# Designing a minibinder for a DUF4240 protein

How can a small helical protein cover oily side chains while also satisfying the charged and polar groups among them? That is the problem at this site on a DUF4240 domain-containing protein from an unclassified Rathayibacter. Nothing here is tested at the bench: structures and effects on binding all come from a model.

Target: MKTFDASGLEPLSDAEFWPVIDVLGGKLWQKTIASAERELARREDQQILRWAETVGLKALQLNSVIDFGGDALWCLGATIGKGQAVFEAVQTDADTFDPRWWNDSSLSVLFIGSGALERRHGPLIVTTSFTPTHKHLMHRAYPDSF

Starting binder, 70 residues: RWEEVEKVLELGYDLFDFTRDERPVLFIIAFYAVEANLSEEEVKDVFRGFKEYHENGGSLPEFLRRLISQ

Predicted starting complex, target first:
């Protein structure tokens, strides 16, 4: 199994990043997420890795201003998955977040980059600047287990 | 290390076809399995339990809570 490290790559601009999320149409479902993966998979591997790092940095930005508790990973994915306007609104005012946005699928928004690469390369791992935070958020949610 | 996480994920992918909802959770399970120093047989049991729990309508955050609090 291959591991790709996207951490530290230069992030994409908003114009390069958000069109992939816009494919979701605000709907955080398996089918819409697969469509976003297919759209991103049209790009070269390096741009897919930069996209993965960019969504990771956006998750870090949100995590710095909001404590989502035990559902944090799904909530981060949902907020980004709702699009640029929602992301910016929540980043500016955490009370804008609506907990009805997240669902079982919304975590997958954070993994659209690896999903796109898997379509080309088979099962693989992509690490980003957000990857260490996966462990930290789980530790915060389940402190007695870690 | 990443090598140990990769081996755990390979075991999971060898056993089951996972949905898009399940794939990110596998990544988290693999971190847990390596940190808890689970044997290969224990890892297989965790993935089997995960798949059964989710196929029976179980919540993904709740599965992780149950697994990690053990």
């Amino acid at each position: 199994m291959k591991t790709f490290d996207a951490s530290g790559l230069e992030p994409l601009s908003d114009a390069e990043f958000w069109p992939v999320i816009d494919v979701l149409g605000g709907k955080l479902w398996q089918k819409t997420i697969a469509s976003a993966e297919r759209e991103l998979a049209r790009r070269e591997d390096q741009q897919i890795l930069r996209w993965a790092e960019t969504v990771g940095l956006k998750a870090l930005q949100l995590n710095s201003v909001i404590d989502f508790g035990g559902d944090a990973l799904w909530c981060l994915g949902a907020t980004i998955g709702k699009g640029q306007a929602v992301f910016e609104a929540v980043q500016t005012d955490a009370d804008t977040f609506d907990p009805r946005w997240w669902n079982d699928s919304s975590l997958s928004v954070l993994f659209i980059g690896s999903g796109a690469l898997e379509r080309r390369h088979g099962p693989l791992i992509v690490t980003t600047s957000f990857t260490p935070t996966h462990k930290h958020l789980m530790h915060r949610a389940y402190p007695d287990s870690f | 290390r990443w090598e140990e996480v990769e081996k755990v994920l390979e075991l999971g992918y060898d056993l089951f076809d996972f949905t898009r909802d399940e794939r990110p959770v596998l990544f988290i399970i693999a971190f847990y399995a390596v940190e808890a120093n689970l044997s290969e047989e224990e890892v297989k049991d965790v993935f089997r339990g995960f798949k059964e729990y989710h196929e029976n309508g179980g919540s993904l955050p709740e599965f992780l809570r149950r697994l990690i609090s053990q």

Replacements are always in the binder. Each mutant is built on and compared with the working design, initially the starting binder.

## Mutant 1

Should Y to N at position 13, F to P at 27, E to N at 35 and L to F at 60 go into affinity maturation? Y13 touches target M1 and P123; F27, target F111, I125, T131 and H134. E35 pairs with target K135, and L60 meets target D104.

Result: Optional; predicted binding seems unaffected, and the working design stays. Positions 13 and 27 lose most of their contact and the K135 pairing goes. F60 reaches target W74, perhaps compensating.

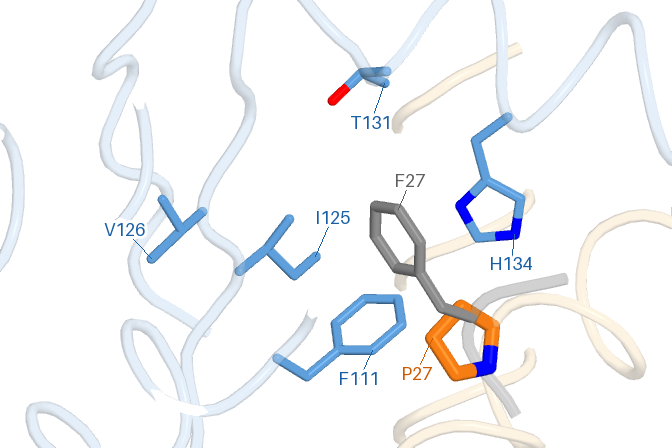
F to P at position 27 near target F111, I125 and H134, with the old side chain gray, the new orange and the target blue. Each close-up shows one of several predicted models, with close polar atoms joined by dashes; the text counts only contacts that most of the models share.

## Mutant 2

Might R to K at position 23 and P to K at 24 make a weaker predicted binder? R23 forms salt bridges with target E37 and E118; P24 nestles against target L107, S108 and F111.

Result: Yes, weaker in the model, which finds no reliable placement. Lysine at 24 may bring an unwelcome charge to an oily patch.

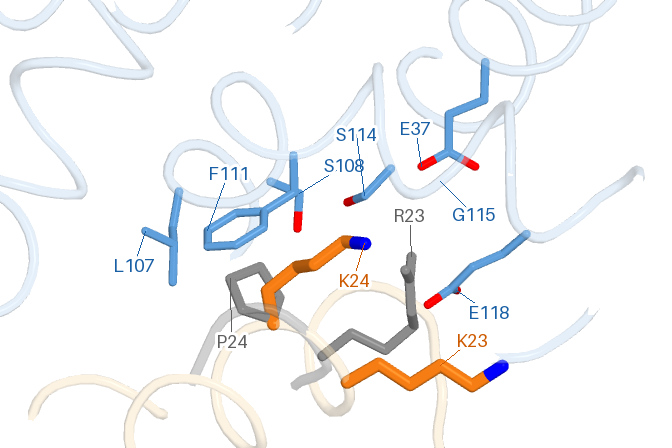
Lysines at positions 23 and 24 near target L107, F111 and E118.

## Mutant 3

Good or bad for predicted binding: E to R at position 10, R to K at 20, R to E at 23 and H to F at 54? E10 hydrogen-bonds to target M1's backbone, R20 and R23 pair with target E37, and H54 grazes target D104.

Result: Bad, computationally, with the docking uncertain. Glutamate at 23 could repel the target's glutamates, though any of the replacements may contribute.

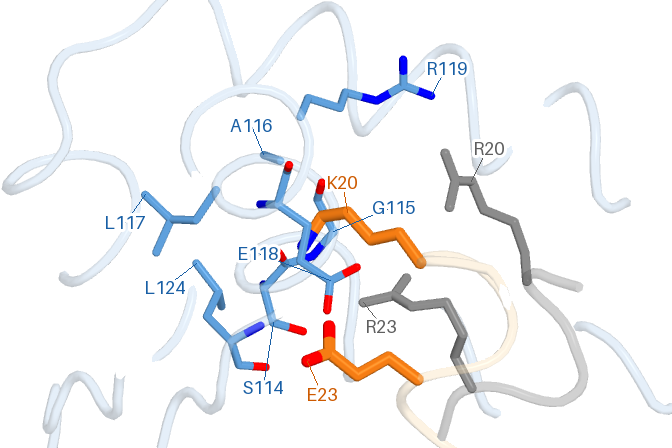
R to K at 20 and R to E at 23, overlaid on the earlier pose near target E118 and R119.

## Mutant 4

Gain, loss or no change from R to H at position 23 and P to L at 24? R23 bridges target E37 and E118, while P24 sits against target L107 and F111.

Result: A predicted loss, without a trustworthy binding geometry. Shorter, mostly neutral histidine probably cannot reproduce arginine's salt bridges, and leucine may crowd proline's niche.

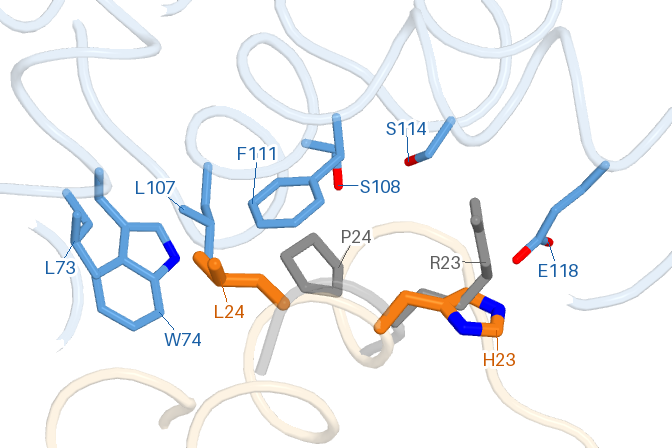
R to H at 23 and P to L at 24, overlaid on the earlier pose near target L107, F111 and E118.

## Mutant 5

Is it bad news to change Y to F at position 13, D to M at 21, F to I at 27 and E to K at 35? Y13 touches target M1 and P123, and D21 hydrogen-bonds to target Q30 and S105. F27 lies against target F111 and its neighbors; E35 pairs with target K135.

Result: No, the predicted news is neutral, and nothing is kept. F13 preserves tyrosine's contacts, and I27 still meets target F111. New contacts with target F146 may offset the lost hydrogen bonds and salt bridge.

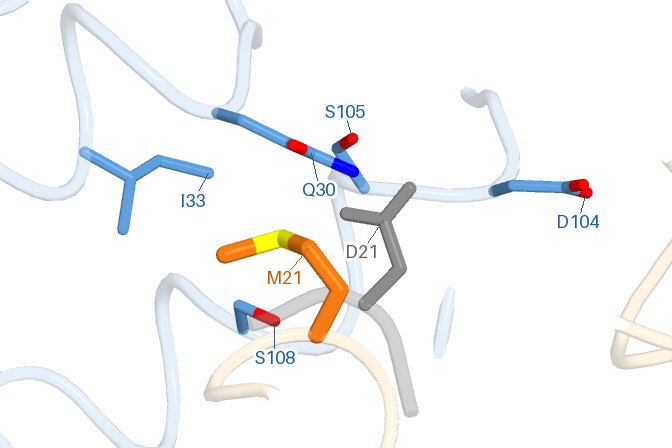
D to M at position 21 near target Q30 and S105.

## Mutant 6

Should E to D at position 6 and D to N at 21 advance? E6 hydrogen-bonds to target T3 and touches I125; D21 bonds to target Q30 and S105.

Result: No; they seem to undermine modelled binding, leaving the placement unresolved. No contacts are available to explain why such conservative replacements do this.

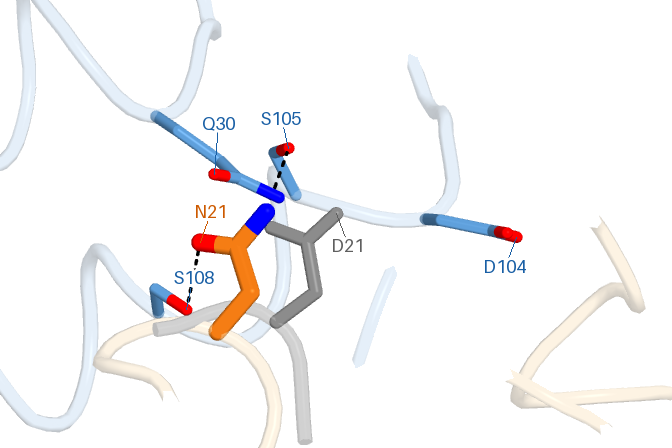
D to N at position 21 near target Q30, D104 and S105.

## Mutant 7

Would E to R at position 6 and R to P at 20 weaken predicted binding? E6 bonds to target T3. R20 pairs with target E37 but also lies near the positive target R119.

Result: Not weaker; far stronger in the prediction, and this becomes the working design. R6 bonds to target M1's backbone, P20 rests against target Q30, and binder V5 reaches target I125. Proline may remove charge repulsion and steady the start of the second helix, though its share is not isolated.

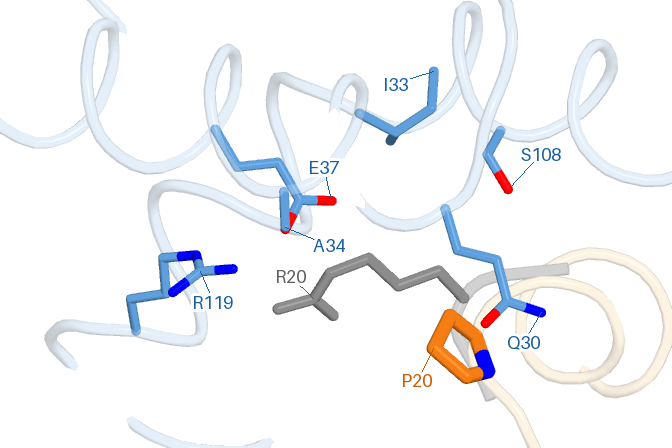
R to P at position 20 near target Q30, E37 and R119.

## Mutant 8

Good or bad: R to A at position 6 and P to A at 61? R6 bonds to target M1's backbone, and P61 touches target W74 and W102.

Result: Good, by a large predicted margin; both are carried forward. The alanines still touch these residues, while binder I28 gains target L107 and binder I68 gains target L137. Small side chains may let the helices settle more snugly, and R6's hydrogen bond appears dispensable.

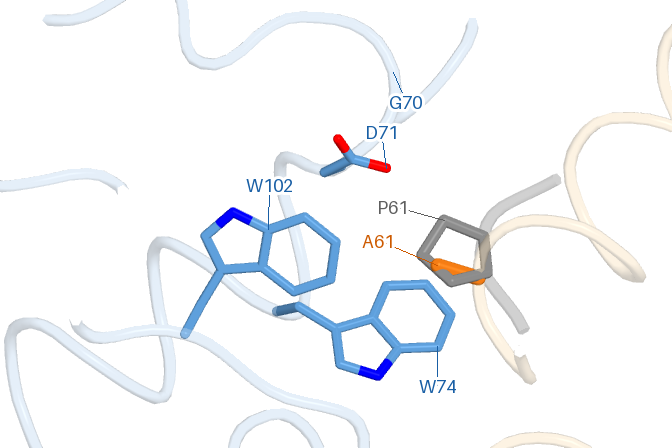
P to A at position 61 near target W74 and W102.

## Mutant 9

Gain, loss or no change from P to I at position 20 and I to R at 68? P20 touches target Q30; I68 lies against target H134, L137 and M138.

Result: A large predicted loss. I20 meets target I33 and A34, and R68 pairs with target D144, leaving isoleucine's former partners. The new salt bridge probably cannot repay that nonpolar packing, and losing proline may also cost.

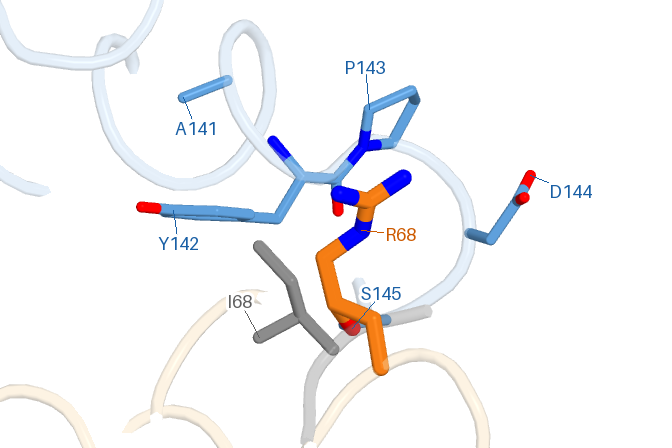
I to R at position 68 near target Y142, D144 and S145, with the old binder overlaid on the new pose.

## Mutant 10

Are S to N at position 59 and L to Q at 60 bad news? S59 only brushes target D104, which L60 touches and hydrogen-bonds through backbone.

Result: Yes, predicted binding suffers. N59 adds a bond to target D104 and Q60 keeps leucine's contacts, but binder D21 loses target S105. Position 60 may prefer a nonpolar side chain.

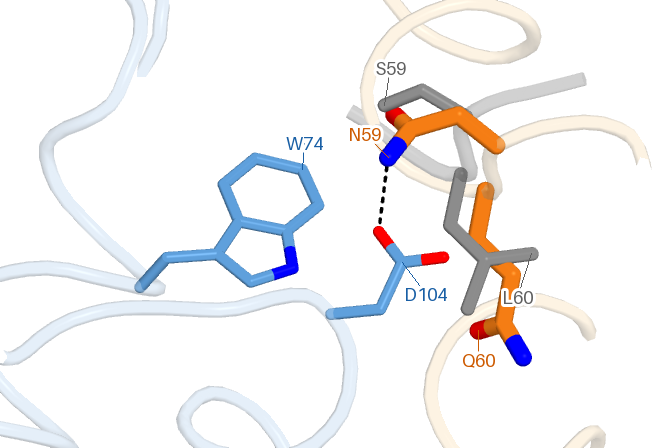
S to N at 59 and L to Q at 60 near target W74 and D104.

## Mutant 11

Should E to D at position 10, R to L at 23, F to N at 27 and I to L at 28 advance? E10 bonds to target M1, and R23 pairs with target E118. F27 and I28 cover a patch including target L107, F111 and I125.

Result: No; they seem to undermine computed binding severely, and no dependable complex emerges. Leucine cannot form R23's salt bridge and asparagine suits oily surfaces poorly, so the causes may be several.

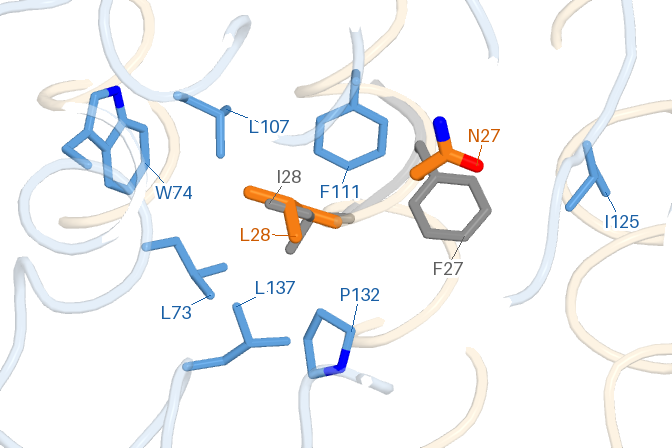
F to N at 27 and I to L at 28 near target L107, F111 and I125.

## Mutant 12

Might V to T at position 25, E to D at 35, L to M at 60 and R to K at 65 weaken predicted binding? V25 touches target W74, and L60 target D104. E35 pairs with target K135, and R65 with target D71.

Result: Not weaker; stronger in the model, so all four join the working design. Both salt bridges survive, though T25 leaves target W74. D35 adds a hydrogen bond to target H134, and binder S59 and A61 bond to target D104. This polar network plausibly helps, but no single replacement can be credited.

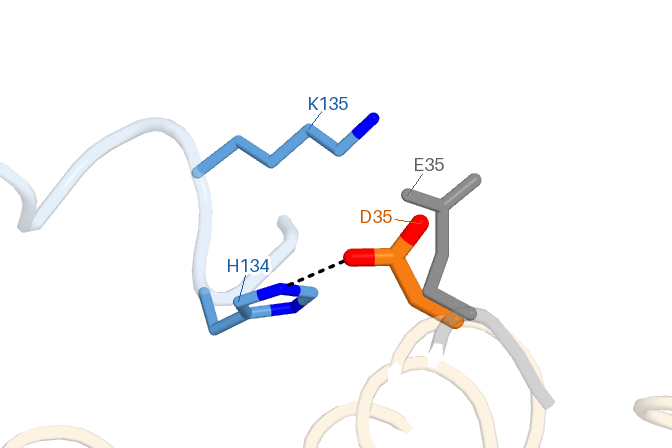
E to D at position 35 near target H134 and K135.

## Mutant 13

Good or bad: A to S at position 61 and L to I at 64? Both old residues touch target W74, and A61 has a backbone bond to target D104.

Result: Neither, by prediction; the working design stays. Both still meet the tryptophan, and serine adds a bond to target D104, which may do little more than replace one to water.

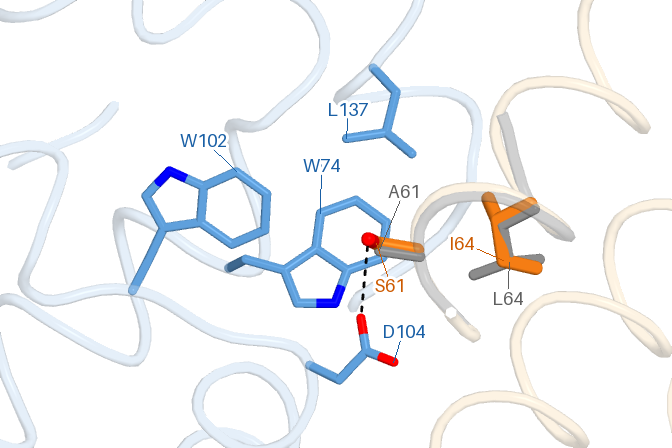
A to S at 61 and L to I at 64 near target W74 and D104.

## Mutant 14

Gain, loss or no change from W to H at position 2 and D to A at 35? W2 covers target T127 and T131; D35 engages target H134 and K135.

Result: A large computed loss. H2 reaches only target T127, and A35 forfeits aspartate's interactions. Earlier mutants tolerate losing the K135 pairing, so the smaller ring may well share the blame.

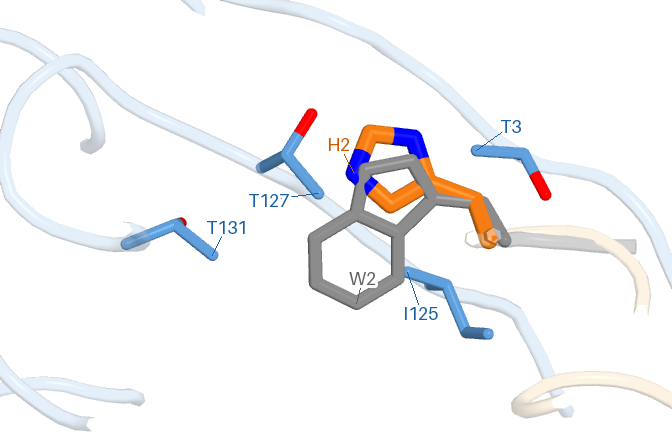
W to H at position 2 near target T127 and T131.

## Mutant 15

Is it bad news to change D to Q at position 21, P to W at 24, L to W at 64 and K to H at 65? D21 bonds to target Q30, P24 sits against target L107 and F111, L64 touches target W74, and K65 pairs with target D71.

Result: Yes, predicted binding suffers badly. Q21 keeps its bond, but H65 loses the salt bridge. The binder shifts, pulling its Y13 off target M1 and P123, probably to accommodate the bulky tryptophans.

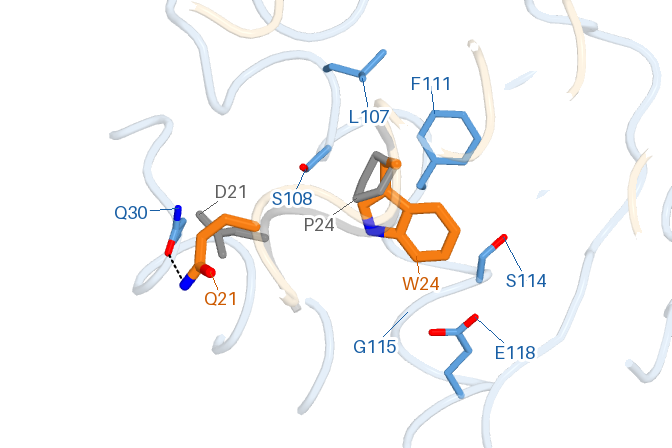
D to Q at 21 and P to W at 24 near target Q30, F111 and E118.

## Mutant 16

Should W to E at position 2, F to L at 31, D to E at 35 and M to H at 60 advance? W2 covers target T127 and T131, F31 meets target T133 and H134, D35 engages target H134 and K135, and M60 touches target D104.

Result: No; they seem to undermine predicted binding greatly. E35 and H60 retain their predecessors' contacts, but E2 merely skims the target and L31 loses target H134. Lost aromatic coverage is a likely cause.

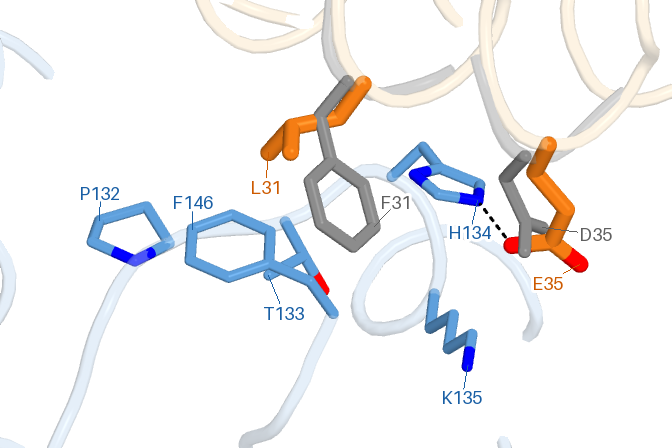
F to L at 31 and D to E at 35 near target T133, H134 and K135.

## What does this target want?

The best design overall is mutant 12, which combines its replacements with those of mutants 7 and 8. It has a confidently modelled interface and is predicted to bind far better than the start.

Final binder: RWEEVAKVLELGYDLFDFTPDERPTLFIIAFYAVDANLSEEEVKDVFRGFKEYHENGGSMAEFLKRLISQ

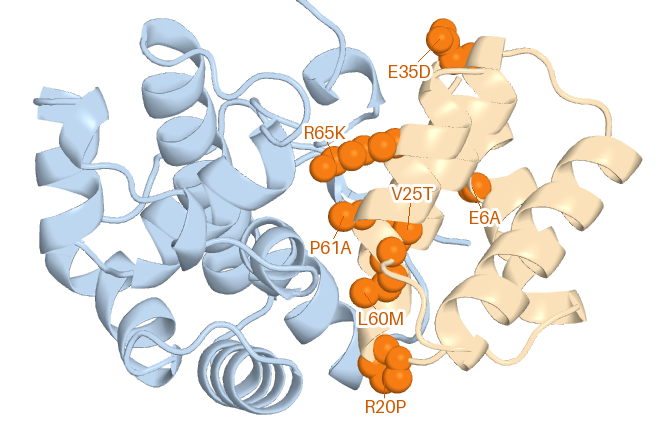
The final complex, with the target pale blue, the binder pale orange and side chains that differ from the start as orange spheres.

The predictions favor a nonpolar center: compact P24 with F27 and I28 over target L107 and F111, L64 against target W74, and I68 against target L137. They favor tryptophan at 2 over the target's threonines, phenylalanine at 31 beside target H134, proline at 20, small residues at 6 and 61, and a nonpolar side chain at 60. Positions 13 and 27 tolerate some variation.

Around that center, the favored design pairs its R23 with target E118, D35 with target H134 and K135, and K65 with target D71. Every mutant that replaces R23, P24 or W2 fares worse, although always with other replacements present. The predictions argue against bulk or charge at 24 and against trading nonpolar packing at 68 for a salt bridge.